The target was a bacterial DUF1850 domain-containing protein: MERLFIEVRRMRAVLCRYMMYMLIAASLLHTSCSSAETIEISNQITKEAYLSHIVKAGDILSFEWEHSFEHVLWKEFYRVTDEHTFKLFTIAVQGFGAGIPAEMDCTYRYEDGFIYMENIEGSVFKEFNWIHSQTQLKQITLNDTVLIWGTELPQRAKIRLALQRSTSWLQKIP

The starting design was a 64-residue minibinder: EEEYLIVYYQGKEYIVQVIRKIELSDSDNTLYSFEVKDKDDNKYLIIILIDKDGNQKGYIFKLN

Predicted structure:
């Protein structure tokens, strides 16, 4: 069975093709710290914080996006882990998909006009970085509650969403 | 300037024009969501997950 492989090309004077090899970073052993964690949404360049919100392991973070064609909605769902990361576990796409992913081991569920791809063996992200589009990002939710609307973030800003530990070391003193 | 994807699927090569691109990333992992069209104006959503080892997993959804 052939794998899906996608190569990005730009149509300029000279096509530049390259293969990038990512070095594997060694995992660090983590000491369990019971400090409070927050999600912080900020500007990558200015470091301006747009939002800070308390979270805990097991919380579900989601992004809801709209593509310009047909106003198709799609969503991605991440679980906040006890290791200071976000683990992708579900993707949902509005409409009737003609192509079934050949390379992904997951379960499919159709509900309310969305195709849900559940139980994804998904990537684990330490943070999220993107260039913001107010017309594409509709909202970010935490446990099904709107955390921030896409229109509340600056158009074309380089945004970072990351977990931060609070300054709660004093709170750990019994 | 226009951006294109070369999609290799089932032993064939397809060229699609990128209409929109969404990229979510950290140092090790990237999720791309591409809104694309082919030469016949068929429209697709392509979602690609790239892990730290360079492995790709993808979805192709026909939109129209």
């Amino acid at each position: 069975m052939e794998r899906l492989f996608i190569e990005v090309r730009r149509m300029r004077a000279v096509l530049c093709r390259y293969m990038m090899y990512m070095l594997i970073a060694a995992s660090l052993l983590h000491t369990s710290c019971s400090s409070a964690e927050t999600i912080e949404i900020s500007n990558q360049i200015t470091k301006e914080a747009y939002l800070s919100h308390i979270v805990k392991a097991g919380d579900i973070l989601s992004f809801e996006w709209e593509h310009s064609f047909e106003h198709v909605l799609w969503k991605e769902f991440y679980r906040v882990t006890d290791e200071h990361t976000f683990k992708l576990f579900t993707i949902a796409v509005q409409g009737f998909g003609a192509g079934i992913p050949a390379e992904m081991d997951c379960t499919y569920r159709y509900e309310d006009g969305f195709i849900y791809m559940e139980n994804i063996e998904g990537s684990v992200f330490k943070e999220f970085n993107w260039i913001h589009s107010q017309t594409q990002l509709k909202q970010i939710t935490l446990n099904d509650t709107v955390l921030i609307w896409g229109t509340e973030l600056p158009q074309r800003a380089k945004i970072r969403l990351a977990l931060q530990r609070s300054t709660s070391w004093l709170q750990k003193i019994p | 300037e226009e951006e294109y994807l070369i999609v290799y699927y089932q032993g064939k090569e397809y060229i699609v024009q990128v209409i929109r691109k969404i990229e979510l990333s950290d140092s090790d992992n990237t999720l791309y969501s591409f809104e694309v069209k082919d030469k016949d104006d068929n429209k697709y959503l392509i979602i690609i997950l790239i892990d730290k080892d360079g492995n790709q997993k993808g979805y192709i959804f026909k939109l129209n």

The site lay mostly on the target's β-strands. The binder's first strand paired with the target backbone at Phe5 and Glu7, while its other four strands covered a largely hydrophobic surface that included target Trp65, Trp74, Ile91, Met117 and Trp130, with polar His67, Ser68 and Gln136 alongside. All structures and binding effects described here were computed, and none was measured.

The first candidate carried Asp26Ser, in the loop after the binder's second strand. The aspartate had rested against target Phe125 and Glu127 and hydrogen-bonded to the backbone of Lys126. The substitution improved predicted binding over the starting design. Serine gave up that bond but kept the packing, and binder Ser25 gained a bond to the backbone of target Asn129. Removing a negative charge beside Glu127 may have helped. This candidate became the incumbent, the best design so far and the base for further substitutions.

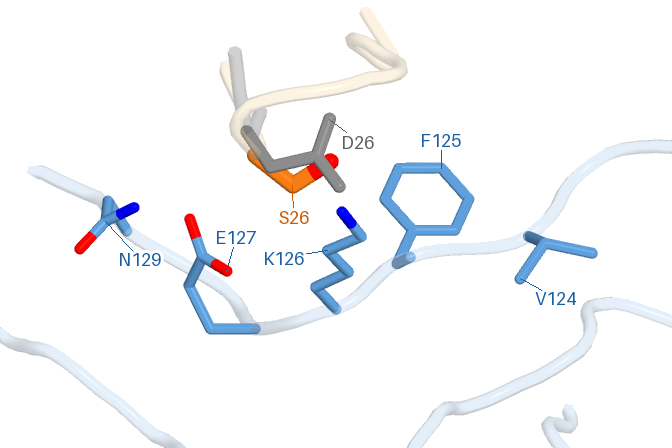
Asp26Ser beside target Phe125, Lys126 and Glu127, with the old side chain in gray, the new one in orange and target residues in blue. Here and below, any dashes link polar atoms that lie close in one sampled model; the discussion ignores those that don't recur across predictions.

Arg20Asp reversed a charge on the second strand, where arginine had leaned on target Ser68 and Gln136. Relative to the incumbent, it made for a better predicted binder. Aspartate hydrogen-bonded to target His67, Ser68 and Gln136, suggesting that a short hydrogen-bond acceptor suited this polar patch better than a long cation. The substitution was carried forward.

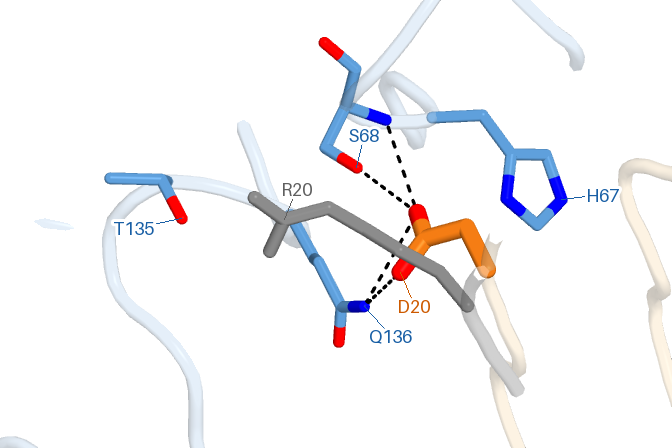
Arg20Asp with target His67, Ser68 and Gln136.

Ser27Tyr changed a loop residue whose backbone had bonded to target Glu127. Once it was made, the modelled interaction was undermined. Tyrosine only grazed Glu127, and binder Ser26 lost contact with target Phe125, so the ring probably disturbed the way the loop sat. The incumbent stood.

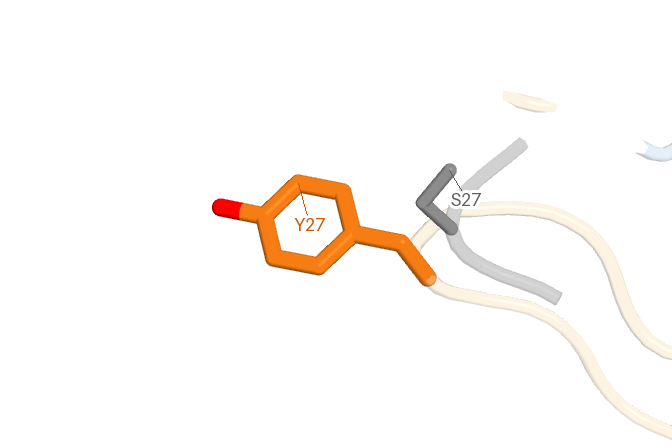
Ser27Tyr, with the old binder laid onto the new pose and no target residue close enough to draw.

Phe34His replaced a third-strand residue that had only brushed target His67. Affinity was expected to stay put. Histidine made the same marginal contact, which may be why a more polar ring mattered so little. Phenylalanine was retained.

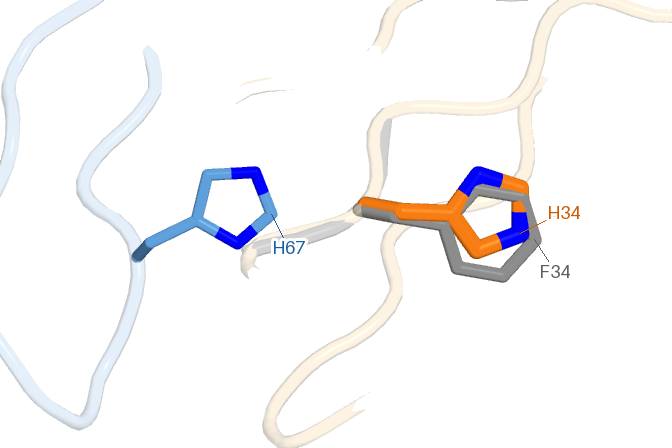
Phe34His near target His67.

The next candidate combined Leu24Gly, Ser33Ile and Ile60Val. On the second strand, Leu24 had nestled among target Phe63, Trp65, Phe128 and Trp130. On the third, Ser33 had bonded to target His67 and touched Trp74, while fifth-strand Ile60 had skimmed target Gly99 through Pro101. Predicted affinity was greatly reduced, and the incumbent stayed. The binder could not be placed reliably, leaving no new contacts to interpret. Removing leucine from an aromatic pocket is a plausible cause, particularly as glycine also tends to destabilize strands, but the three effects could not be separated.

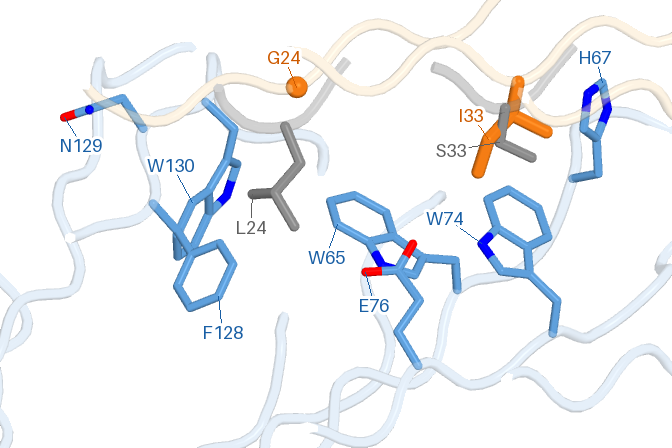
Leu24Gly and Ser33Ile with target Trp65, His67, Trp74, Phe128 and Trp130.

Ser26Asp, Ser33Lys and Gly58Val came together. Binder Ser26 had touched target Phe125 and Glu127, Ser33 had its bond to target His67, and fifth-strand Gly58 had scarcely reached target Glu103. The set reduced predicted binding and was dropped. Lysine formed a salt bridge with target Glu76, but neither it nor binder Asp20 bonded to His67. Valine found no lasting partner, and aspartate regained the target Lys126 backbone while returning a negative charge to the loop. That charge and the disturbed His67 bonds may both have contributed.

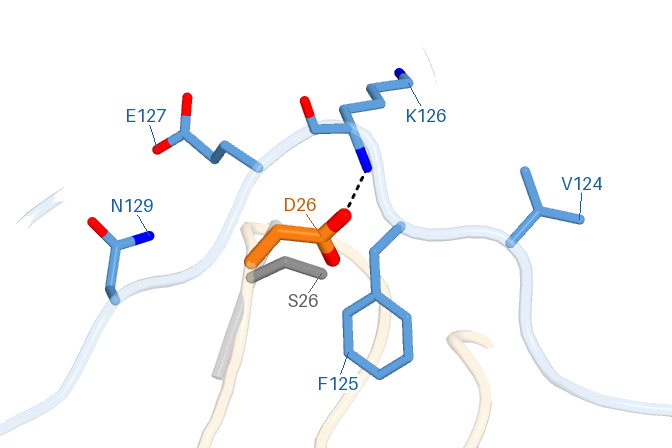
Ser26Asp beside target Phe125, Lys126 and Glu127.

Lys57Ser, Tyr59Arg and Ile60Met all fell on the fifth strand. The lysine had bonded to the backbone of target Glu121, the tyrosine had covered target Ile91, Pro101 and Met117, and the isoleucine had made only glancing contacts. The result was a poorer predicted binder than the incumbent and was set aside. Methionine reached target Ile100, but serine lost the backbone bond and arginine kept only Met117. A charged side chain was probably a poor replacement for a ring on this greasy patch, though it was never tested alone.

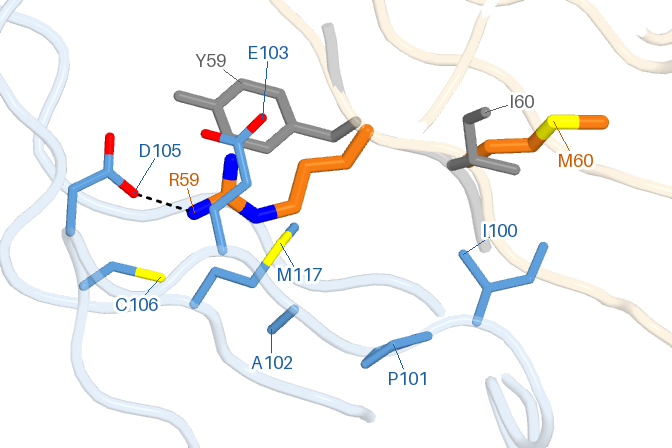
Tyr59Arg and Ile60Met with target Ile100, Pro101 and Met117.

Gln10Lys altered the loop after the first strand, where glutamine had no regular partner on the target. With it in place, the modelled interaction was preserved. Lysine found no partner either, consistent with an exposed position, and the incumbent was unchanged.

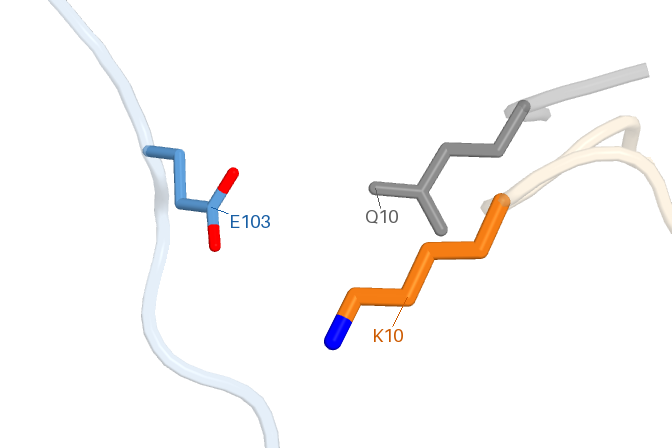
Gln10Lys with target Glu103.

Another candidate joined Asn29His, Lys57Ile and Leu63Phe. Third-strand Asn29 had touched target Ser123 and Phe125 and bonded to the Val124 backbone. Binder Lys57 had held the target Glu121 backbone, and Leu63, in the binder's tail, had met target Val72. Affinity was expected to decrease sharply, so none was kept. Histidine and phenylalanine preserved their predecessors' contacts, while isoleucine traded the hydrogen bond for contact with target Met104, and binder Leu45 left target Trp74. These modest shifts did not readily explain so large a drop.

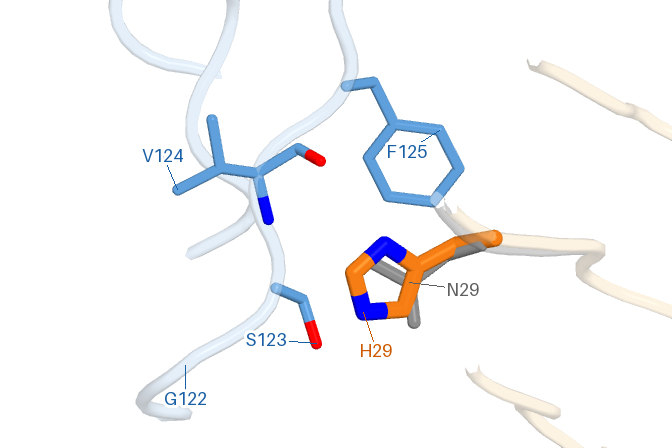
Asn29His beside target Ser123, Val124 and Phe125, with the old binder laid onto the new pose.

Gln10Lys returned alongside Glu35Leu and Leu49Ile. The glutamine had no stable contact, third-strand Glu35 had touched target His67 and Phe69 and bonded to the backbone of Phe69 and Glu70, and fourth-strand Leu49 had lain against target Leu88 and Phe125. Predicted affinity improved, and all three entered the incumbent. Lysine now engaged target Glu2, the new leucine rested on His67, and isoleucine met target Ser123 and Phe125. Binder Leu31 also reached Phe125. Better packing there, or removal of an acid near binder Asp20, could account for the gain. Gln10Lys had been neutral alone, but no single substitution could be credited.

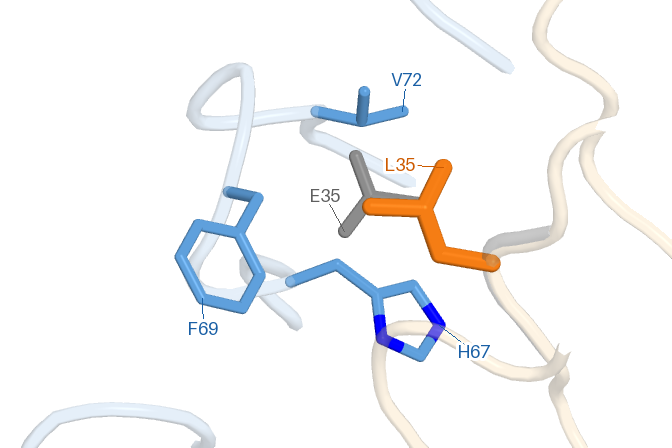
Glu35Leu with target His67, Phe69 and Val72, the old binder laid onto the new pose.

Ile22Trp enlarged a second-strand residue that had touched target Trp65, His67, Trp74 and Gln136. It did essentially nothing to predicted binding. Tryptophan reached target Trp130 and Ser133, but binder Asp20 and Lys21 lost their bonds to Gln136, so gains and losses may have cancelled. Isoleucine stayed.

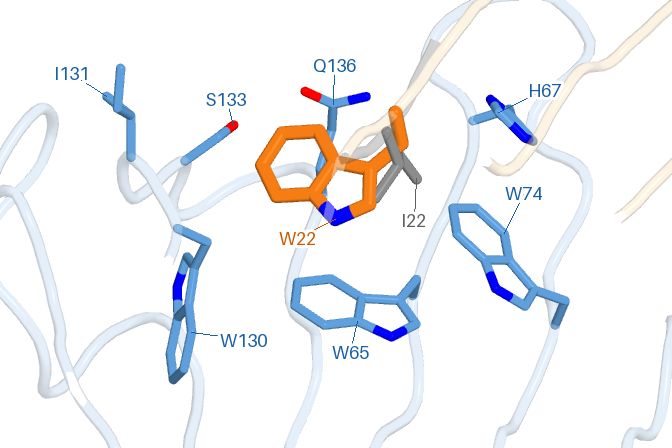
Ile22Trp among target Trp65, Trp74, Trp130 and Gln136.

Lys52Asp flipped a charge in the loop after the fourth strand, where lysine had no persistent target contact. It gave a predicted binder equivalent to the incumbent and was not adopted. Aspartate was just as unengaged, suggesting that charge mattered little here.

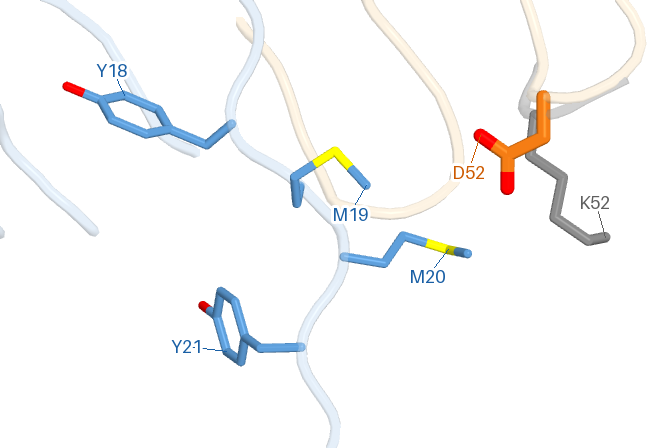
Lys52Asp with target Tyr18, Met19, Met20 and Tyr21.

Gln56Val replaced a fifth-strand residue that had lain against target Phe5 and Ile6 and bonded to the latter's backbone. After the change, the computed interaction held at about the incumbent's level. Valine kept none of those contacts, and binder Leu5 and Ile46 also lost packing nearby, so the contacts did not explain the tolerance. Glutamine remained.

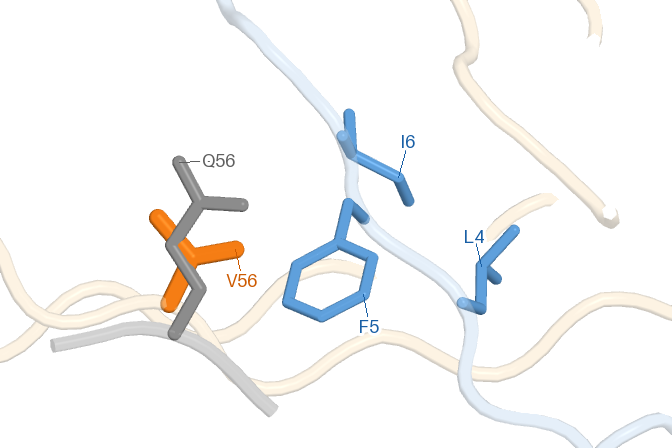
Gln56Val beside target Leu4, Phe5 and Ile6.

Lys52Phe put an aromatic ring in place of the unengaged loop lysine. Affinity was predicted to remain about the same. The ring settled on no part of the target, which probably left its hydrophobic surface with nothing to contribute, and the incumbent stood.

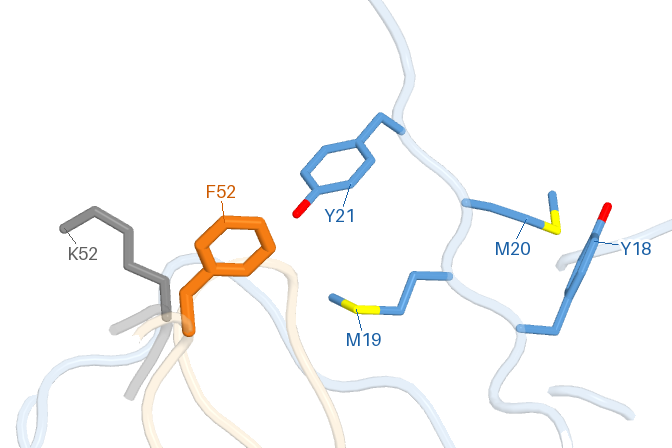
Lys52Phe with target Tyr18 through Tyr21.

Lys52Met swapped the same free lysine for a flexible, uncharged side chain. Predicted affinity was unchanged, and lysine was kept. Methionine also made no lasting contact, supporting the inference that this position lay outside the working interface.

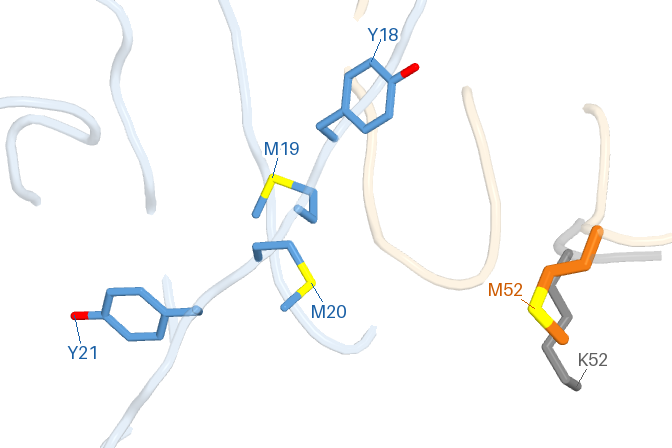
Lys52Met with target Tyr18 through Tyr21.

Ser33Tyr changed only the serine that had bonded to target His67 and sat against Trp74. It greatly reduced predicted binding and was rejected. Tyrosine kept Trp74 and bonded to target Glu76, but the His67 bond vanished. Binder Ile22 also lost His67, and Asp20 lost its bond to the target Ser68 backbone. Bulk here probably disrupted the surrounding polar network, a reading consistent with the candidates that carried isoleucine or lysine at this position.

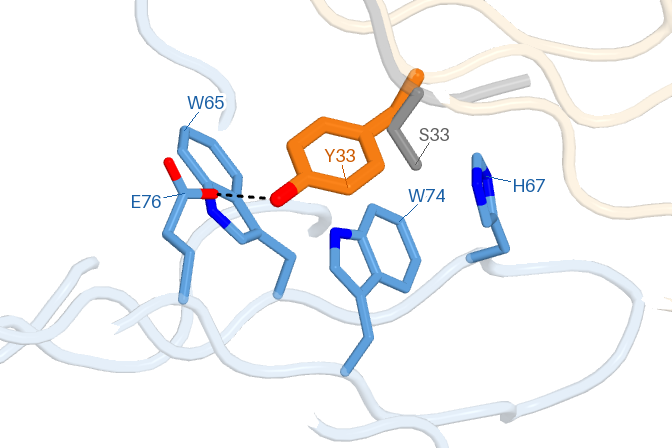
Ser33Tyr among target Trp65, His67, Trp74 and Glu76.

Asp20Ser, Ile22Leu and Asp51Ile were tried together. Binder Asp20 had bonded to target His67, Gln136 and the Ser68 backbone, Ile22 had touched target Trp65, His67, Trp74 and Gln136, and fourth-strand Asp51 had no regular partner. They made a poorer predicted binder, leaving the incumbent in place. Serine kept only His67, leucine lost its His67 contact, and the new isoleucine just brushed target Ser123. Thinner hydrogen bonding at binder position 20 is a reasonable explanation, although this candidate did not isolate it.

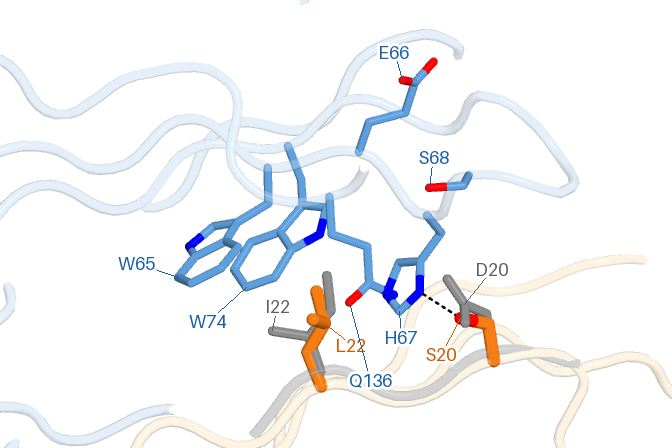
Ile22Leu and Asp20Ser with target Trp65, His67, Ser68, Trp74 and Gln136.

The best design overall carried Gln10Lys, Arg20Asp, Asp26Ser, Glu35Leu and Leu49Ile. It ranked far above the start in predicted binding, with a confidently modelled interface.

Its sequence was: EEEYLIVYYKGKEYIVQVIDKIELSSSDNTLYSFLVKDKDDNKYLIIIIIDKDGNQKGYIFKLN

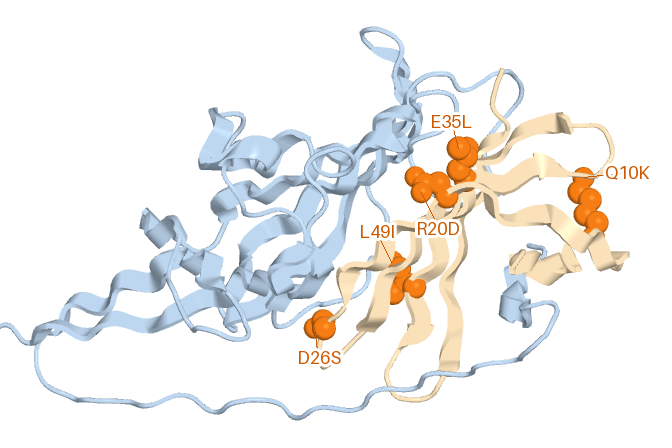
The final complex, with the target in pale blue, the binder in pale orange and side chains that differ from the start as orange spheres.

Against this target, the predictions favored a binder that paired its first strand with target Phe5 through Arg9 and covered the hydrophobic surface with matching side chains. Binder Leu24 filled the aromatic pocket, Ile22, Leu45 and Ile47 surrounded target Trp74, and Tyr59 and Phe61 covered target Ile91 and Met117. Around target His67, they favored short polar residues, namely aspartate at binder position 20 and serine at 33. Serines at 26 and 27 suited the loop facing target Glu127, while leucine at 35 and isoleucine at 49 were favored as part of a group.

The predictions argued against bulk at binder position 33, tyrosine at 27, aspartate at 26 and arginine at 20. With less certainty, because the substitutions came in groups, they also disfavored removing binder Leu24, Lys57 or Tyr59. Binder positions 10, 34, 52 and 56 tolerated what was tried, and the extra reach of tryptophan at 22 brought no predicted benefit.